# Editing a minibinder against a Corynebacterium AhpD family protein

Target, an alkylhydroperoxidase AhpD family core domain protein: MTEPSETPRKQLRGDAMRSLLPMVKYTSQNVPEDYRHLVSLRASVLNDCRACIATHRRDARKDGWSEEGILKAERWTNNSDAFSEDEQLVLSLTDAITHIDGDESVPDDLWDAAVEKLGEEETLNLLVSIVAINSFNRVSIATRTDPKRIEGTTEFDLSRD

Starting binder, 63 residues: NSSEHAREEFKRRIRAFIAAARSGEATDDDLEEMLDAIEEFVEENGASDDELWFLFIRVAQAM

Folding the sequences together gives this model.
Amino acid sequence: MTEPSETPRKQLRGDAMRSLLPMVKYTSQNVPEDYRHLVSLRASVLNDCRACIATHRRDARKDGWSEEGILKAERWTNNSDAFSEDEQLVLSLTDAITHIDGDESVPDDLWDAAVEKLGEEETLNLLVSIVAINSFNRVSIATRTDPKRIEGTTEFDLSRD
Amino acid sequence: NSSEHAREEFKRRIRAFIAAARSGEATDDDLEEMLDAIEEFVEENGASDDELWFLFIRVAQAM
Repeated sequence: MTEPSETPRKQLRGDAMRSLLPMVKYTSQNVPEDYRHLVSLRASVLNDCRACIATHRRDARKDGWSEEGILKAERWTNNSDAFSEDEQLVLSLTDAITHIDGDESVPDDLWDAAVEKLGEEETLNLLVSIVAINSFNRVSIATRTDPKRIEGTTEFDLSRD
Repeated sequence: NSSEHAREEFKRRIRAFIAAARSGEATDDDLEEMLDAIEEFVEENGASDDELWFLFIRVAQAM
């Protein structure tokens, strides 16, 4: 891994930072926790957000996920048999919405299957969760957040261990 | 040693907020107050803007 730039980029603060938090609150209240872990782990690996990957792995561990389960979710297309039909829909939506490239990026058959199996409101809630994680991945990558610079957050023990 | 005291008191505040939020007892006003407290602590103790960003996300997730 090449060493990150020595010049830090300014991070979001104040109202700009706070403008992104309502999506986090909404999804925490409206998307099942295990689905949020799937979304967070998968999207962060697809975007290669190293600080995000480390954080989301720790969160999943605190919620009882095994290391094997975490790694399988991160590379789920190599491990699809490990996931229920519902979980495969969550992960497929994550992949499609993370890699938007035109009108056909989220195909009708995927969207319709998610609506039929998970419900329309639930599919829209997953959309918000995926957009939220991708937004945080983008901010972290664009501002060059270094996992080492956030190591201090562990001294606050914000997880449930 | 007053810096260590402030740091320990801040940890207690965050843990108490997270517990209240996970139990459904934290209000939007409580979240706003917690965010203000995080900004103040980071500013006073020289923590990085990246730490502020991650702490904000973590407390919002508890709601």

Nothing here has been assayed: structures and binding effects are all model predictions.

The site includes a target helix carrying hydrophobic M17, L21 and V24 beside positive R18 and K25, and a terminal stretch carrying E155, F156 and L158. Binder helix 1 meets that stretch, helix 2 faces the positive residues, and helix 3 spans both regions. Each candidate is compared with the baseline, the best design so far. Residues are the binder's unless labelled as the target's.

## D to E at position 49, F to L at position 56

The predicted call on this pair is essentially unchanged binding. The longer E49 keeps the salt bridge to target R13 and adds one to target K10. L56 retains target M17 but loses target R18 and L21, so gain and loss may cancel. The baseline stays.

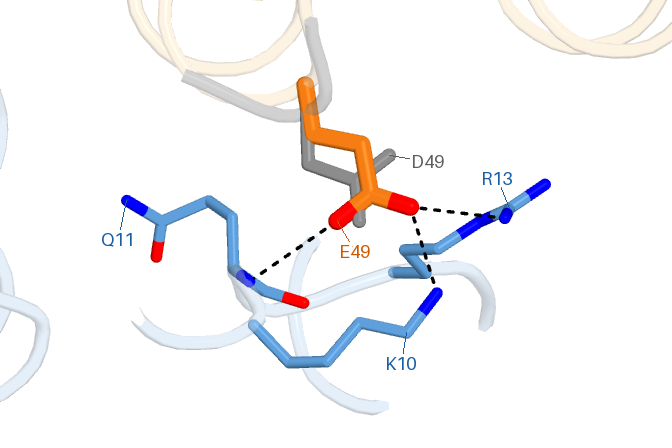
D to E at position 49 beside target K10, Q11 and R13, with the old side chain gray, the new orange and target residues blue. In every panel, a dashed line is a polar contact in that particular model; the text goes by what most predictions agree on, which may be fewer bonds.

## D to A at position 28, A to Y at position 60

Per the model, these edits probably lower affinity. Alanine cannot keep D28's salt bridge to target K25. Y60 adds target P22 to its contacts, but L35 loses target L21, suggesting that the ring disturbs nearby packing. Neither edit is kept.

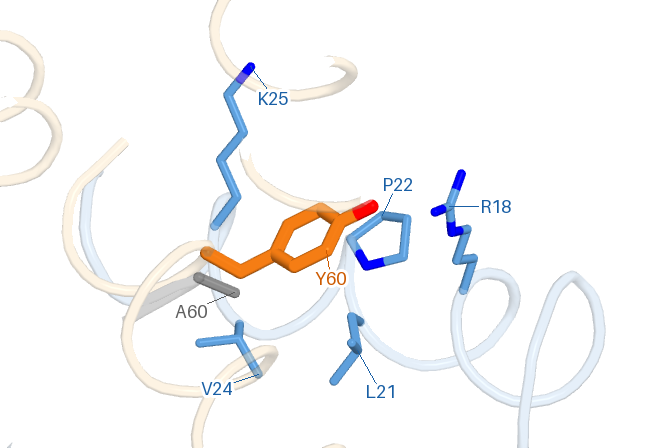
A to Y at position 60, with target R18, L21, P22, V24 and K25.

## F to W at position 10, M to H at position 63

Should these edits be made, recognition is expected to deteriorate. F10 rests against target F156, which the larger tryptophan only grazes. H63 stays against target K25 but loses the backbone hydrogen bond to target Q29. Both edits are dropped.

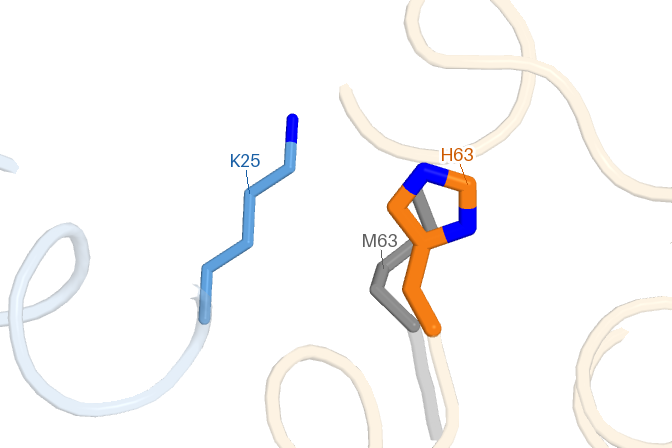
M to H at position 63, with target K25.

## F to E at position 54, A to K at position 60

Following these edits, the modelled complex is far less stable, and the candidate is discarded. Its placement is too uncertain to read contacts. In the baseline, F54 meets target T55, I150 and T153, and A60 meets target L21 and V24, so burying charge is a plausible cost.

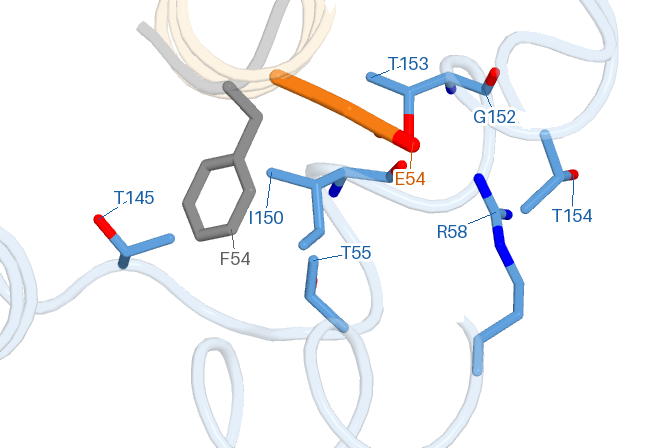
F to E at position 54, laid onto the baseline pose, with target T55, R58, I150 and T153.

## D to T at position 49, M to D at position 63

The predicted call here is greatly reduced binding, so the baseline stands. No reliable binding arrangement emerges. Threonine cannot reproduce D49's salt bridge to target R13, and aspartate lacks M63's long nonpolar chain against target K25; either could matter.

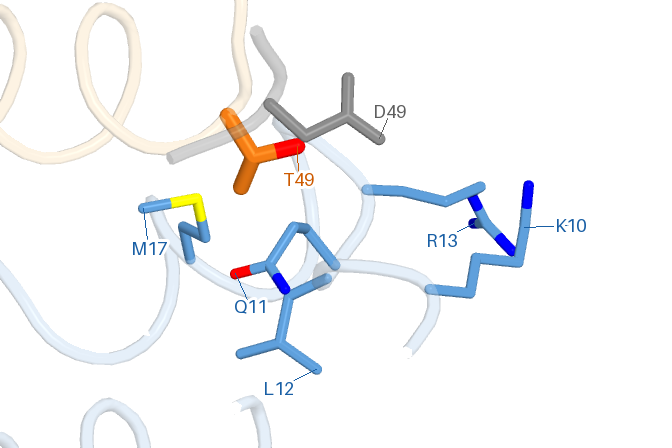
D to T at position 49, with target K10, Q11 and R13.

## W to N at position 53, F to M at position 56

Per the model, this pair probably boosts affinity. W53 contacts target Q11, M17, L20, F136 and V139; the small, polar N53 keeps target M17 and hydrogen-bonds to the backbone of target L12. Flexible M56 holds target R18 and L21, while I57 gains target M17. Less bulk may let helix 3 settle better, though neither edit is isolated. Both enter the baseline.

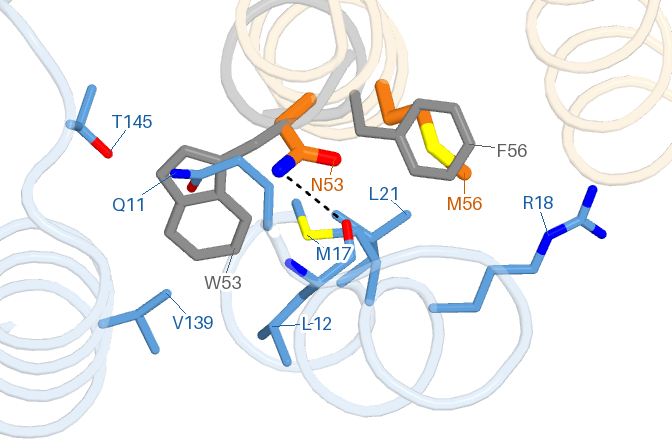
W to N at position 53 and F to M at position 56, with target L12, M17, R18 and L21.

## E to L at position 51, R to M at position 58

Should this pair be introduced, recognition is predicted to improve. E51 sits near the similarly charged target E155, whereas neutral L51 lies against target T153 and F156. M58 trades a salt bridge to target D59 for packing along target D157, L158 and S159. Relieved repulsion and better coverage of the terminal stretch may both contribute. Both edits carry forward.

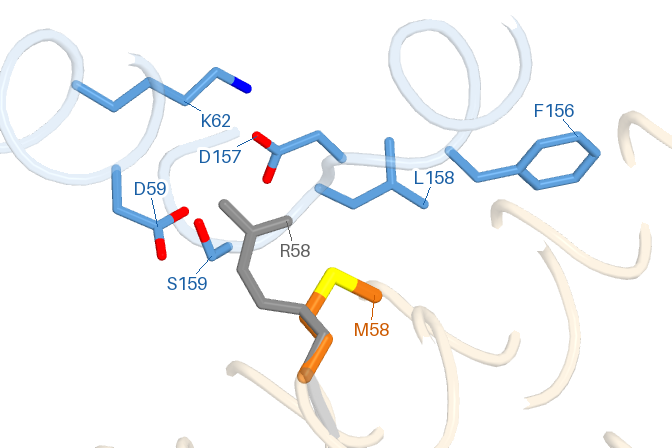
R to M at position 58, with target D59, D157, L158 and S159.

## R to Q at position 22, D to Q at position 28

Following these edits, the complex is predicted to be less stable. Q22 keeps the hydrogen bond to the backbone of target S159 and removes a positive charge near target R160. Q28, however, reduces the salt bridge with target K25 to a hydrogen bond, the likelier cost. The baseline remains.

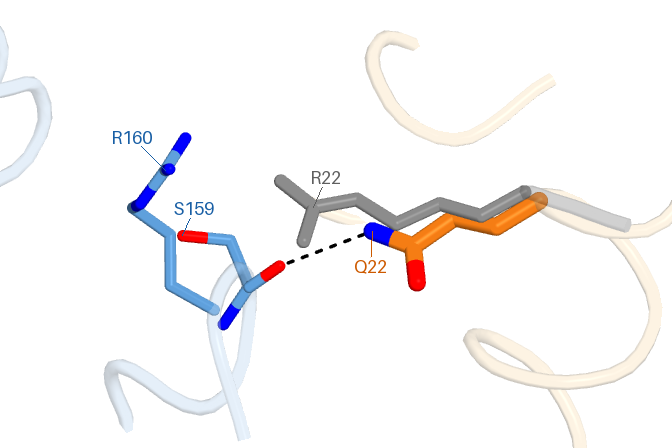
R to Q at position 22, with target S159 and R160.

## I to M at position 18, F to M at position 41

For this candidate, the predicted call is reduced binding. M18 still meets target L158, but M41 loses the ring's contact with target F156, which may need an aromatic partner here. Neither edit is retained.

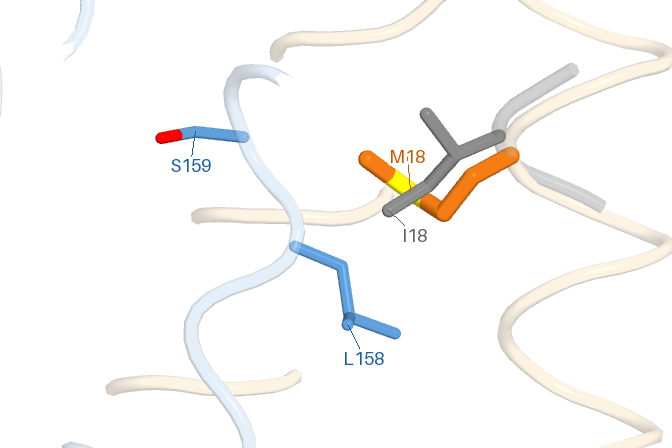
I to M at position 18, with target L158 and S159.

## E to W at position 32, L to D at position 35

Per the model, these edits probably lower affinity sharply, and both are dropped. The binder cannot be placed with confidence. Likely costs are losing E32's salt bridge to target R18 and putting a charge where L35 meets hydrophobic target L21.

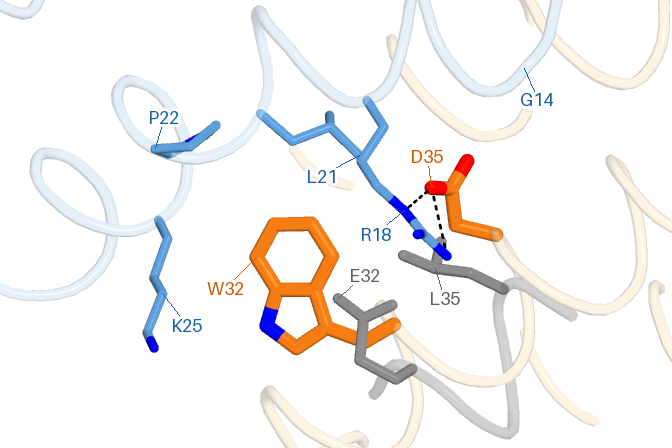
E to W at position 32 and L to D at position 35, with target R18, L21 and K25.

## R to D at position 22, E to H at position 39

Should both edits be made, predicted recognition deteriorates. Short D22 loses the hydrogen bond to target S159. H39 gives up the salt bridge to target R18 and only brushes target G14, while E43 and D49 lose their bridges to target R13. The baseline holds.

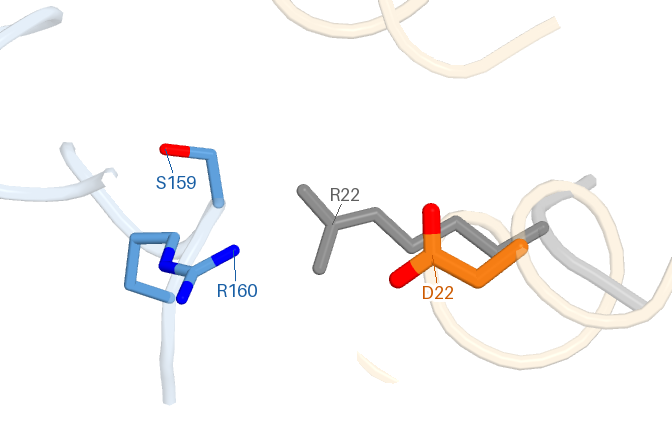
R to D at position 22, with target S159 and R160.

## E to I at position 39, N to M at position 53

Following this pair, the computed complex is less stable. I39 exchanges the salt bridge to target R18 for packing against target G14, probably a poor trade. M53 meets target M17 as asparagine does, but I57 loses that contact. Neither edit carries forward.

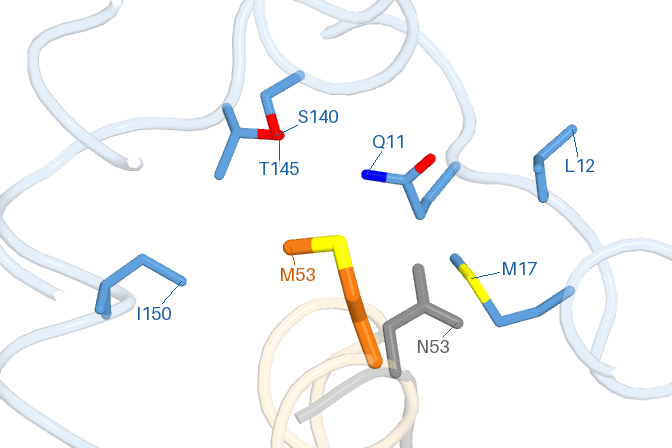
N to M at position 53, with target Q11, L12 and M17.

## D to E at position 28, L to W at position 52

The predicted call is much weaker binding, leaving the baseline in place. E28 preserves the salt bridge to target K25, and W52 keeps target R13 while adding target G14 and M17. These contacts do not explain the loss.

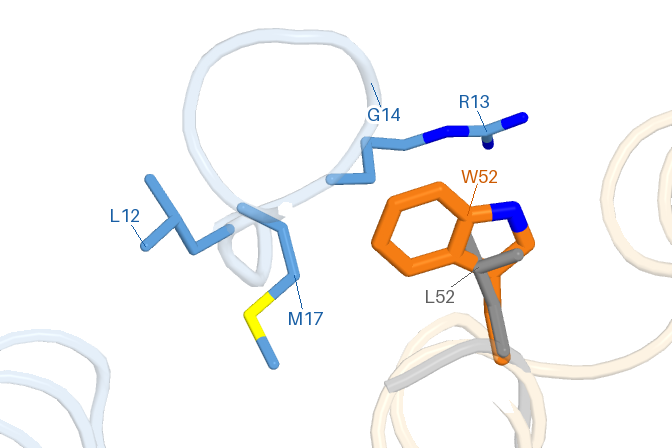
L to W at position 52, with target L12, R13, G14 and M17.

## R to E at position 22, D to L at position 36

Per the model, this candidate probably has lower affinity. Although an acid could in principle pair with target R160, E22 finds no lasting partner and loses the hydrogen bond to target S159. L36 forfeits the salt bridge to target R18. Both edits are set aside.

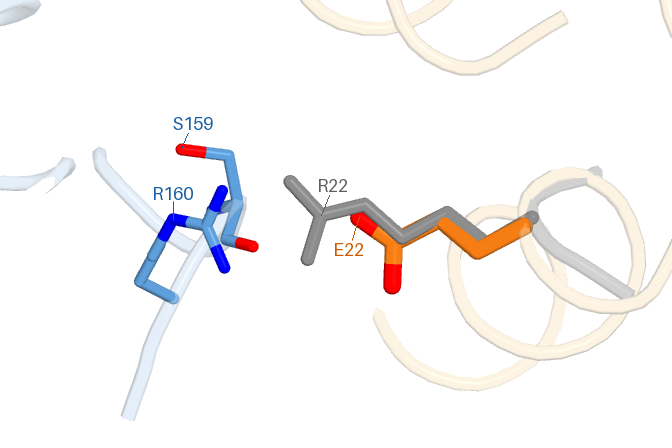
R to E at position 22, with target S159 and R160.

## F to Y at position 41, F to Q at position 54

Should these edits be made, recognition is expected to weaken. Y41, with its added hydroxyl, scarcely reaches target F156. Q54 meets target I150 and T153 but releases target F156 and D157, so the target's ring loses packing from both positions. The baseline stays.

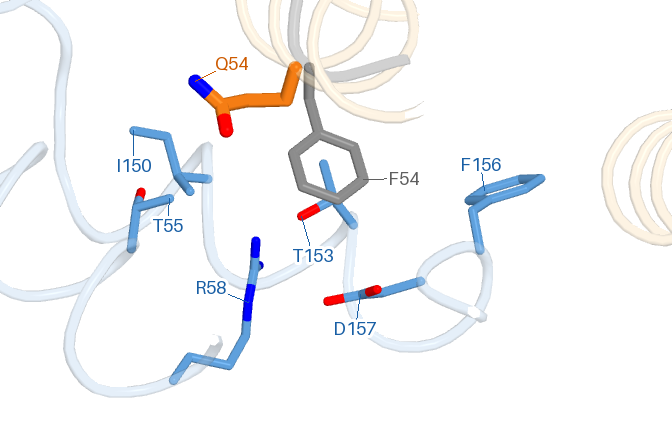
F to Q at position 54, with target I150, T153, F156 and D157.

## D to F at position 50, F to Q at position 54

Following these edits, the modelled complex is about equally stable. F50 extends its position's packing from target R149 to target T145, I150 and T153, while Q54 hydrogen-bonds to target R58. These gains may offset losing the F54 ring. The baseline is unchanged.

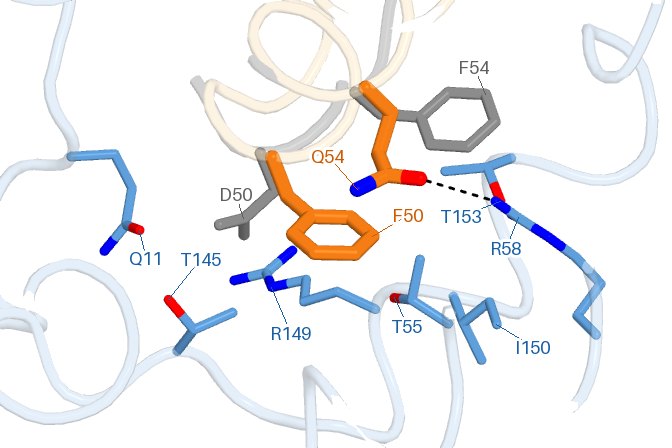
D to F at position 50 and F to Q at position 54, with target R58, T145, R149, I150 and T153.

## F to Y at position 41, F to R at position 54

The predicted call on this pair is reduced binding, and neither edit is kept. R54 forms salt bridges with target D59 and D157, but lies near positive target R58 and leaves target F156. Y41 again only skims that ring, and K11 loses its bridge to target E155. The new charge pairs apparently cannot compensate.

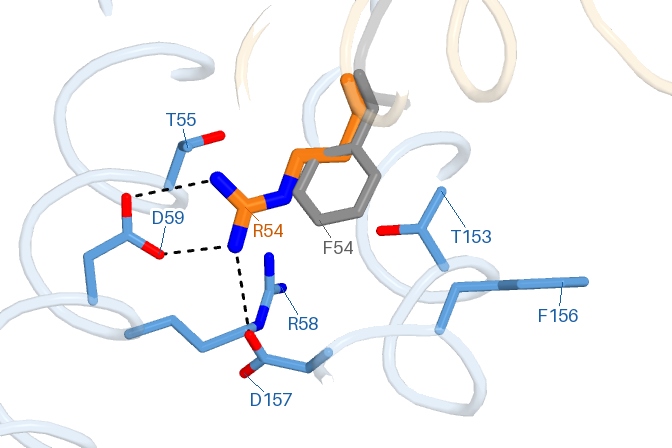
F to R at position 54, with target R58, D59, F156 and D157.

## The resulting design

Best design overall: NSSEHAREEFKRRIRAFIAAARSGEATDDDLEEMLDAIEEFVEENGASDDLLNFLMIMVAQAM

It carries E to L at position 51, W to N at position 53, F to M at position 56 and R to M at position 58. Its predicted binding is far better than the starting binder's, and its interface is modelled with confidence.

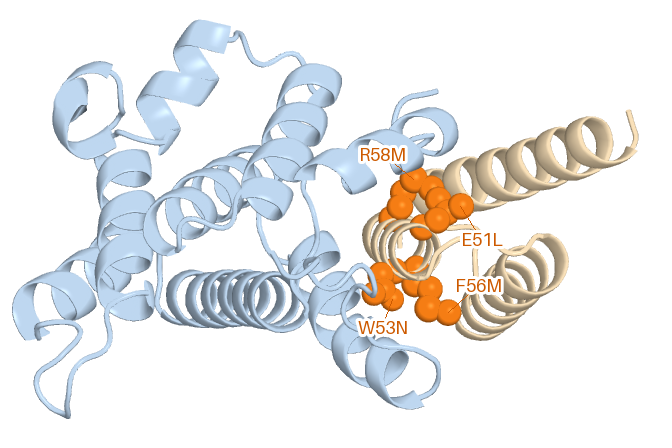
The final complex, with the target pale blue, the binder pale orange and changed side chains as orange spheres.

## What this target wants

The predictions favor hydrophobic cover for the target's terminal stretch: F10, F41, L51, F54 and L55 around target F156, and I14, I18 and M58 against target L158. Alongside, R7 and K11 pair with target E155, and R22 reaches the backbone of target S159.

Across the site, they favor nonpolar L35, M56, I57 and A60 over target M17, L21 and V24, with compact N53 nearby. Acids border this patch: D28 for target K25, E32, D36 and E39 for target R18, and E43 and D49 for target R13.

Because edits come in pairs, single-position lessons are inferences. The predictions disfavor removing the acids at 28, 32, 36, 39 or 49, replacing F41, adding charge at 35, 54, 60 or 63, and placing tryptophan at 10 or 52.